# Mutational analysis of a nanobody against a Capnocytophaga helix-turn-helix protein

The surface covered by the nanobody comprises a basic helix with exposed hydrophobic side chains and a nearby stretch leading into the C-terminal tail. It belongs to a DNA-binding helix-turn-helix protein from Capnocytophaga. All structures and effects on binding described here are computed, not measured.

Target sequence: MKKYTNLEEATEKVDSVLTKIRKLRLAQQLSCEQMGDILGVDTTTYRRIENGQHRLRVETLITIAKALGTTIYSLLEEPNISHTLAEG

Starting nanobody, numbered sequentially: QVQLQESGGGLVQAGGSLRLSCAASGSVNGITAMDWDRQAPGKQRELVATIVSESNIDYADSVKGRFTISRDNAKNTVYLQMNSLKPEDTAVYYCNALVWIGPGRYKDYWGQGTQVTVSS

Predicted starting complex, target first:
Amino acid sequence: MKKYTNLEEATEKVDSVLTKIRKLRLAQQLSCEQMGDILGVDTTTYRRIENGQHRLRVETLITIAKALGTTIYSLLEEPNISHTLAEG
Amino acid sequence: QVQLQESGGGLVQAGGSLRLSCAASGSVNGITAMDWDRQAPGKQRELVATIVSESNIDYADSVKGRFTISRDNAKNTVYLQMNSLKPEDTAVYYCNALVWIGPGRYKDYWGQGTQVTVSS
Repeated sequence: MKKYTNLEEATEKVDSVLTKIRKLRLAQQLSCEQMGDILGVDTTTYRRIENGQHRLRVETLITIAKALGTTIYSLLEEPNISHTLAEG
Repeated sequence: QVQLQESGGGLVQAGGSLRLSCAASGSVNGITAMDWDRQAPGKQRELVATIVSESNIDYADSVKGRFTISRDNAKNTVYLQMNSLKPEDTAVYYCNALVWIGPGRYKDYWGQGTQVTVSS
């Protein structure tokens, strides 16, 4: 049975969160190595998490948010749109 | 509140060039990073390029060496120079600004998008 609708929505949401994490990391001039040190994982593992190639546990998300000086609420917040975006 | 206005999209032949602009207005003091994303029909949105400062820029692998992001701080405008365009670059291109709005609080703002079509 191919019931991927809820999983696809969650995956897209996670991808959006990971993109925001990457932007914040770059803005704070933090390397993947530094993020890995904070999380207690190696650089490769952090890079896989940020790229969506490793599962993102809630505990990990909370730790990333704290490391970046933000909150999970801010990371999950829907973006403001000046105009309606075309459905992709 | 931040408003983003994209411009510069259009039709171009493969191998050609386009320059996109994204002008930010409103409460622009908190802008932390700006980027270009794109979304092709039937595909997920893809981060194309991010600029935090002239020395802090990141590109997607698919566009490295062909696209250049830059910023004019006086105009609060970000540009995307797209060279050596391929049909695969056909997409709606969106500007995004990540804005600091208080301690621990960031909000992103999107423009309306501009269509880029690369004919073979």

Initially, CDR1 and CDR2 meet the target helix at R22, K23, L26 and A27. CDR3 reaches target L24, T70 and S74, then joins framework W110 in pairing with the tail's backbone at N80 and S82. Each design is compared with the baseline, the best sequence so far.

## 1. G102S/K107Y

This CDR3 pair is predicted to leave binding about unchanged. Position 102 makes no stable contact either way. Y107 replaces the lysine's salt bridge to target E77 with a hydrogen bond and packing. The pose shifts, and binder D108 gains a salt bridge to target K23 while losing its backbone pairing with N80. The starting sequence remains the baseline.

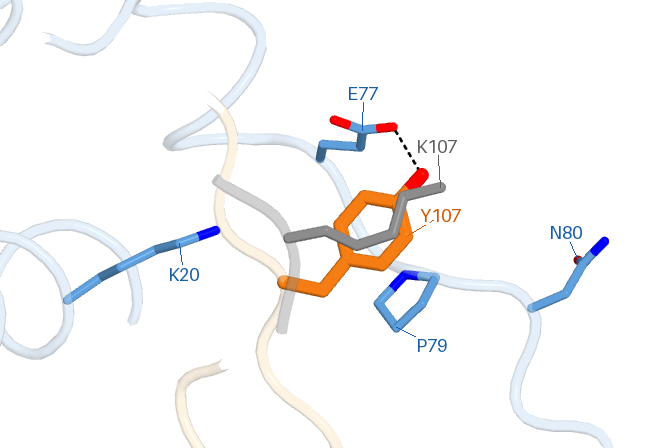
K107Y with target K20, E77, P79 and N80 (old side chain gray, new one orange, target residues blue). Throughout, dashed lines are the polar contacts of just the one model drawn; the text goes by what most predictions agree on, which may be fewer bonds.

## 2. Y59S

With Y59S in CDR2, predicted binding stays much the same. Neither residue engages the target steadily, which probably explains the indifference, and the baseline keeps its tyrosine.

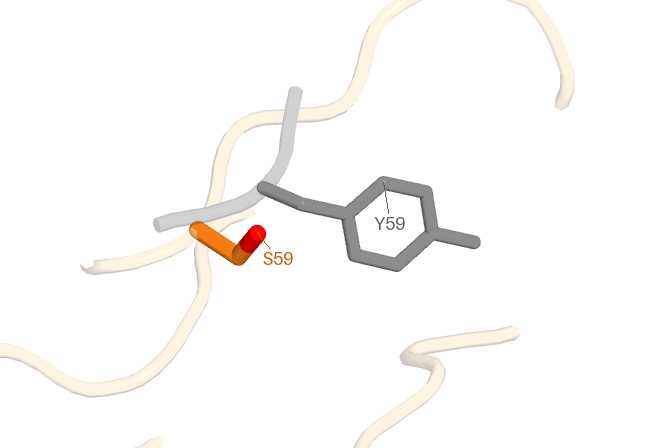
Y59S, with no target residue near enough to be drawn.

## 3. D108L

D108L in CDR3 is predicted to boost binding. Leucine preserves the aspartate's packing on target P79 and backbone pairing with N80, and additionally rests against T19, K20 and K23. Lysines have long hydrocarbon stems, so this basic patch can plausibly reward a nonpolar partner. In CDR1, A33 also gains contact with target K23, and D35 a salt bridge to R22. This design becomes the baseline.

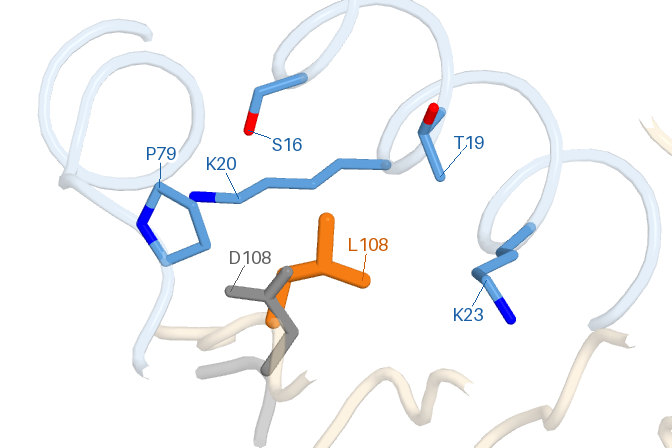
D108L beside target S16, T19, K20, K23 and P79.

## 4. A33T/R105Y

Together, A33T and R105Y are predicted to diminish binding. In CDR1, T33 still hydrogen-bonds to target K23 but packs against A27 instead. In CDR3, Y105 exchanges a salt bridge with target E77 for a hydrogen bond and packing on S74 and E77. CDR2 also loses packing on target L26. Either mutation could be responsible, and neither is kept.

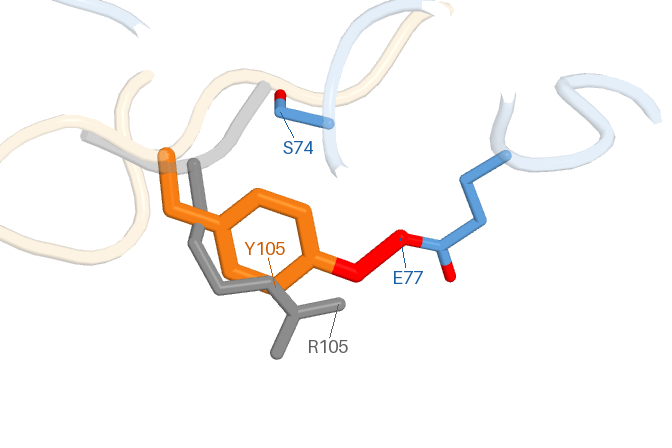
R105Y next to target S74 and E77.

## 5. Y109N

No appreciable change in binding is predicted for Y109N. This CDR3 position switches from packing against target N80 to hydrogen-bonding with it. Losses elsewhere, between binder D35 and target R22 and between binder W110 and target I81, may offset the new bond. The baseline stands.

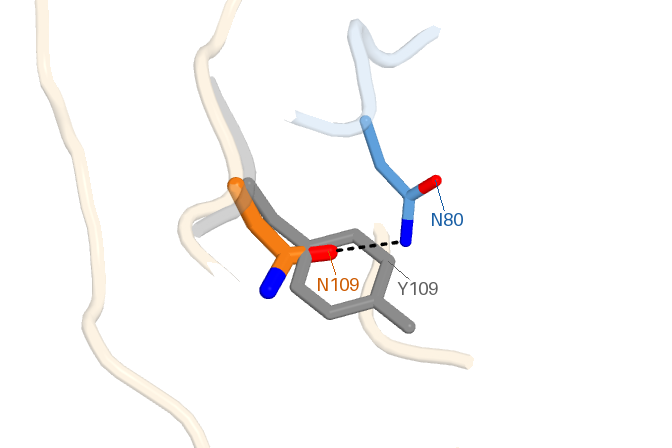
Y109N and target N80.

## 6. T32R/T50E

T32R/T50E is predicted to diminish binding sharply, leaving no reliable pose. In the baseline, T32 of CDR1 only grazes target A27, while T50 of CDR2 hydrogen-bonds to R22 and packs on L26. A longer, charged side chain may fit poorly beside that leucine, but the two effects cannot be separated. Both mutations are dropped.

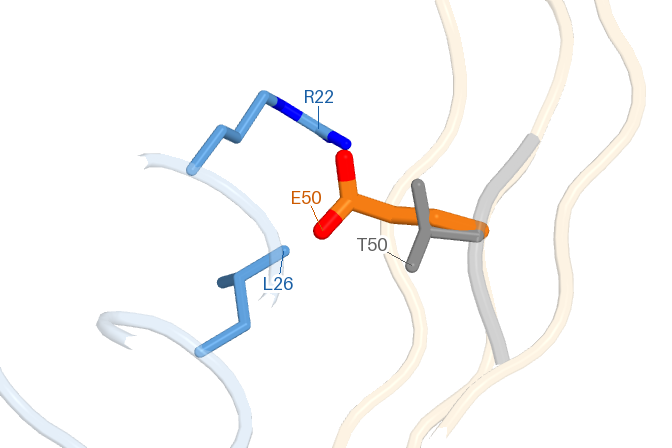
T50E overlaid on the earlier pose, with target R22 and L26.

## 7. D58N/L108R

Combining D58N with L108R is predicted to diminish binding severely, and the complex cannot be modelled with confidence. D58N removes the CDR2 charge that pairs with target R22, while L108R brings a positive charge toward K20 and K23. Both plausibly worsen the match to this basic helix, and the baseline is retained.

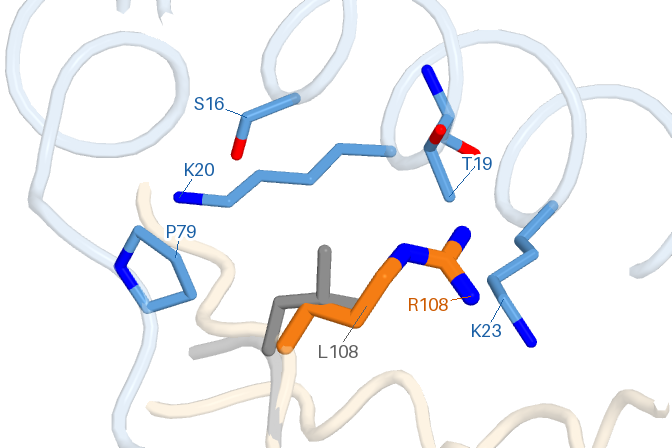
L108R overlaid on the earlier pose, among target S16, T19, K20, K23 and P79.

## 8. D35Y/V52W

For D35Y/V52W, the prediction is greatly diminished binding, with no dependable placement of the nanobody. Baseline D35 forms salt bridges with target R22 and K23, and V52 of CDR2 sits against L26 and A27. The larger rings may crowd the helix together, though neither can be blamed individually. The pair is discarded.

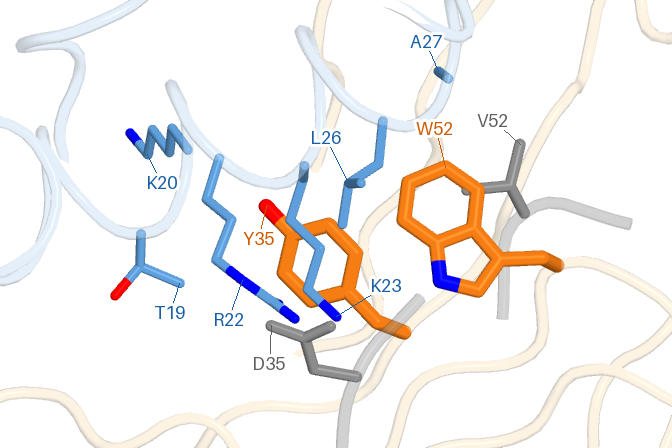
V52W and D35Y with target T19, K20, R22, K23, L26 and A27.

## 9. V52I/L108D

V52I/L108D is predicted to diminish binding. I52 touches target L26 and A27 just as valine does. The restored D108 forms a salt bridge with target K20 but gives up packing on T19 and K23. In line with design 3, nonpolar coverage appears more valuable here than an ion pair. The baseline keeps V52 and L108.

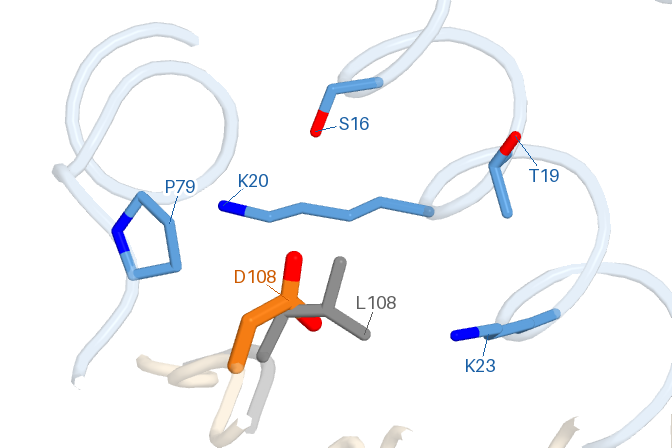
L108D facing target S16, T19, K20, K23 and P79.

## 10. Y109L

Predicted binding diminishes with Y109L. Leucine packs on target N80 as tyrosine does, so the local contact offers no explanation. The cost may be indirect, since neighbouring K107 loses its links to target E77 and the E78 backbone. The mutation is set aside.

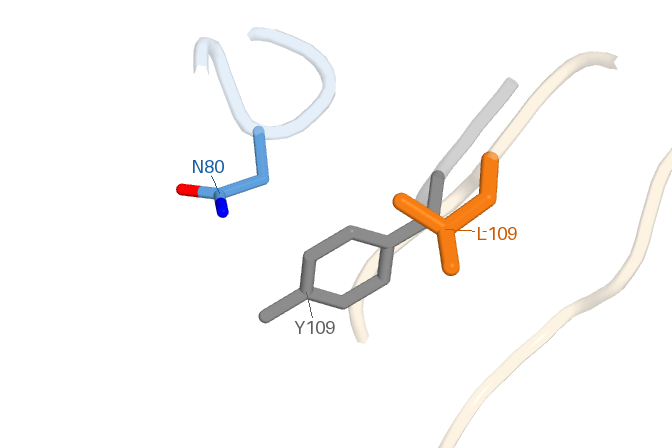
Y109L against target N80.

## 11. Y106S

The CDR3 mutation Y106S is predicted to diminish binding. Its backbone hydrogen bond to target S74 survives, but serine cannot reproduce the ring's packing on L24 and T70. This surface apparently needs a large side chain to cover it, and Y106 stays.

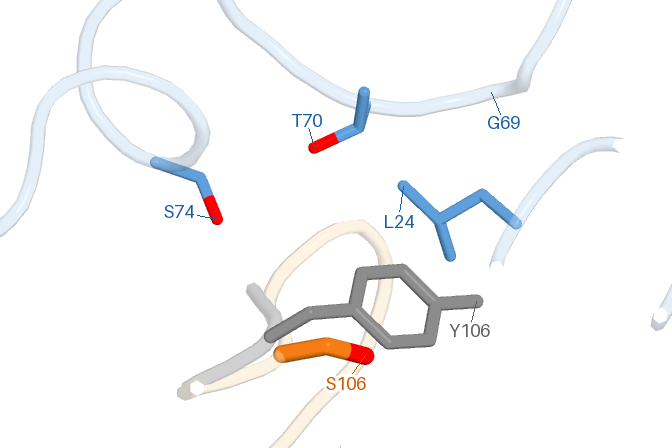
Y106S with target L24, G69, T70 and S74.

## 12. N96R

N96R, at the base of CDR3, is predicted to diminish binding drastically and yields no trustworthy pose. The asparagine hydrogen-bonds to target K23. Arginine would place a bulky cation beside that lysine, probably causing both crowding and repulsion. N96 is retained.

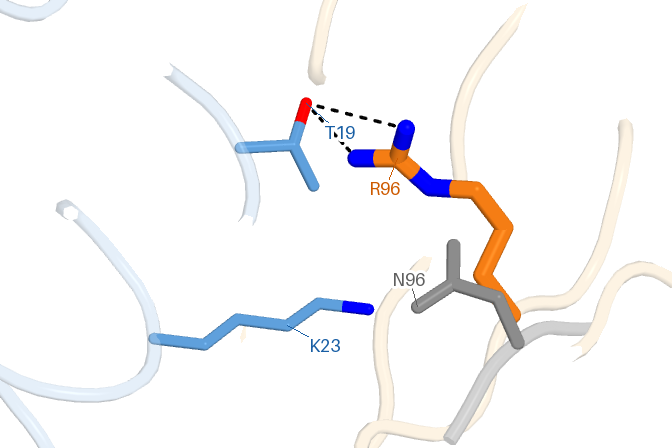
N96R near target T19 and K23.

## 13. D35F/G104L

D35F/G104L is predicted to boost binding. F35 surrenders the salt bridges to target R22 and K23 and packs on K23 and L26, while framework D37 gains a salt bridge to K23. In CDR3, L104 keeps the glycine's backbone hydrogen bond to target T70 and adds packing across the G69–T71 loop.

Both mutations extend nonpolar contact, and neither can take sole credit. A ring is evidently tolerated at position 35, which points to W52 or the tyrosine hydroxyl as a possible problem in design 8. The pair enters the baseline.

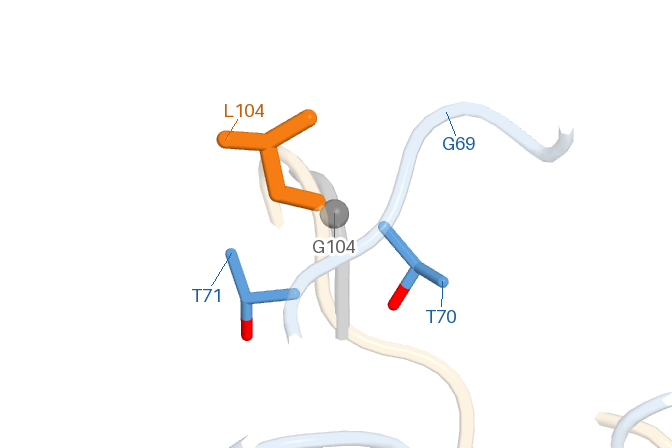
G104L alongside target G69, T70 and T71.

## 14. Y109N

On the updated baseline, Y109N is predicted to boost binding. Where tyrosine only packs on target N80, asparagine now both packs and hydrogen-bonds. Framework V2 and Q3 also gain hydrogen bonds to target N80 and S82, and binder K107 to the E78 backbone. The contrast with design 5 suggests that the benefit depends on the surrounding residues. N109 is carried forward.

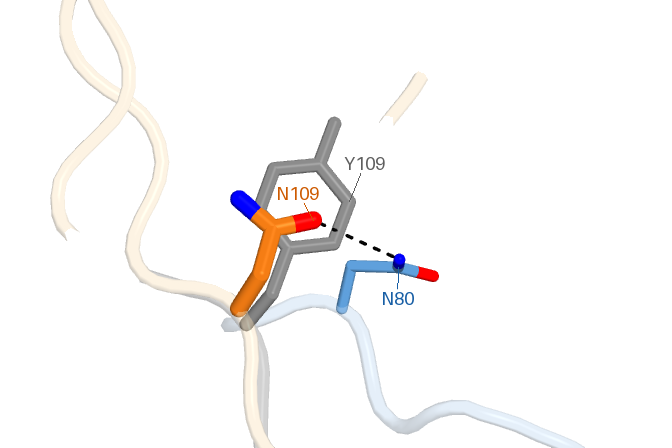
Y109N in the updated baseline, with target N80.

## 15. A33L

A33L is predicted to diminish binding steeply, with no credible pose remaining. The alanine lies against target A27, and two methyl groups in contact probably leave little room for leucine. The baseline keeps A33.

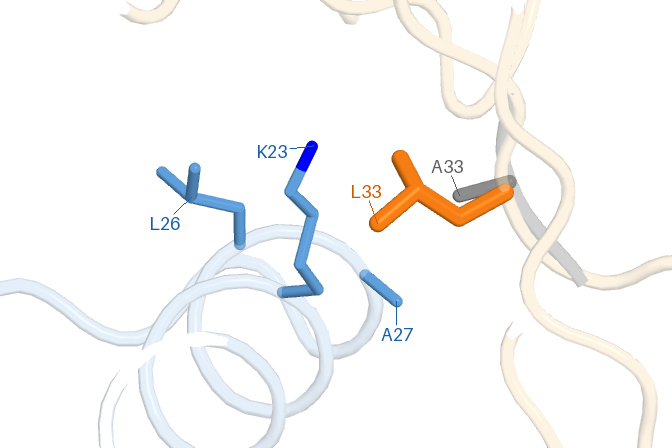
A33L overlaid on the earlier pose, with target K23, L26 and A27.

## 16. V52I

V52I alone leaves predicted binding essentially level. Isoleucine maintains the contact with target A27 and also reaches Q29, without evident benefit. This supports L108D as the likelier cause of the loss in design 9, although the baselines differ. Valine is kept.

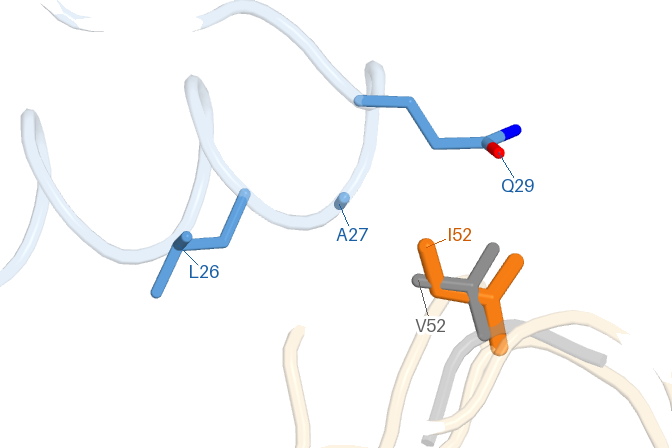
V52I beside target L26, A27 and Q29.

## What the target favors

The best sequence is design 14, which carries D35F/G104L/D108L/Y109N. It is predicted to bind far better than the starting nanobody, though its modelled interface is only moderately confident.

Final sequence: QVQLQESGGGLVQAGGSLRLSCAASGSVNGITAMFWDRQAPGKQRELVATIVSESNIDYADSVKGRFTISRDNAKNTVYLQMNSLKPEDTAVYYCNALVWIGPLRYKLNWGQGTQVTVSS

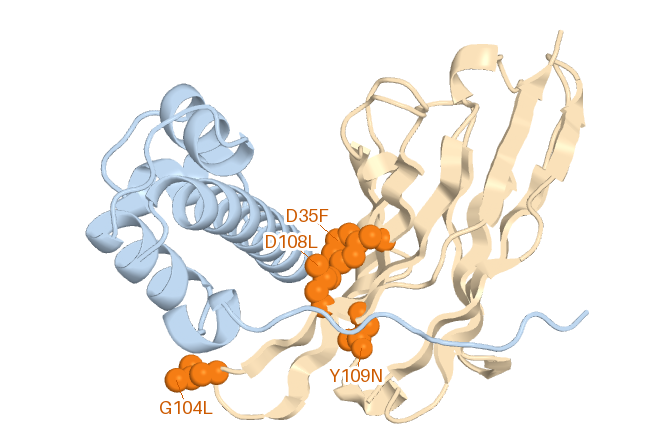
The final complex, with the target pale blue, the binder pale orange and the mutated side chains as orange spheres.

Along the target helix, the predictions favor nonpolar coverage combined with polar partners for the K23 charge. Binder L108 and F35 pack on that lysine, while D37 and N96 provide a salt bridge and a hydrogen bond. Binder L98 and Y106 cover target L24, and L104, favored jointly with F35, covers the G69–T71 loop. Along the tail, binder positions 108 and 110 pair with the target backbone, R105 complements target E77, and asparagine at 109 suits N80 in the final context.

The predictions argue against bulk at binder position 33, a small residue at 106, aspartate at 108 and leucine at 109. Position 52 accepts valine or isoleucine, whereas tryptophan is suspect. Added positive charge facing target K20 and K23 is also best avoided, most clearly at binder position 96.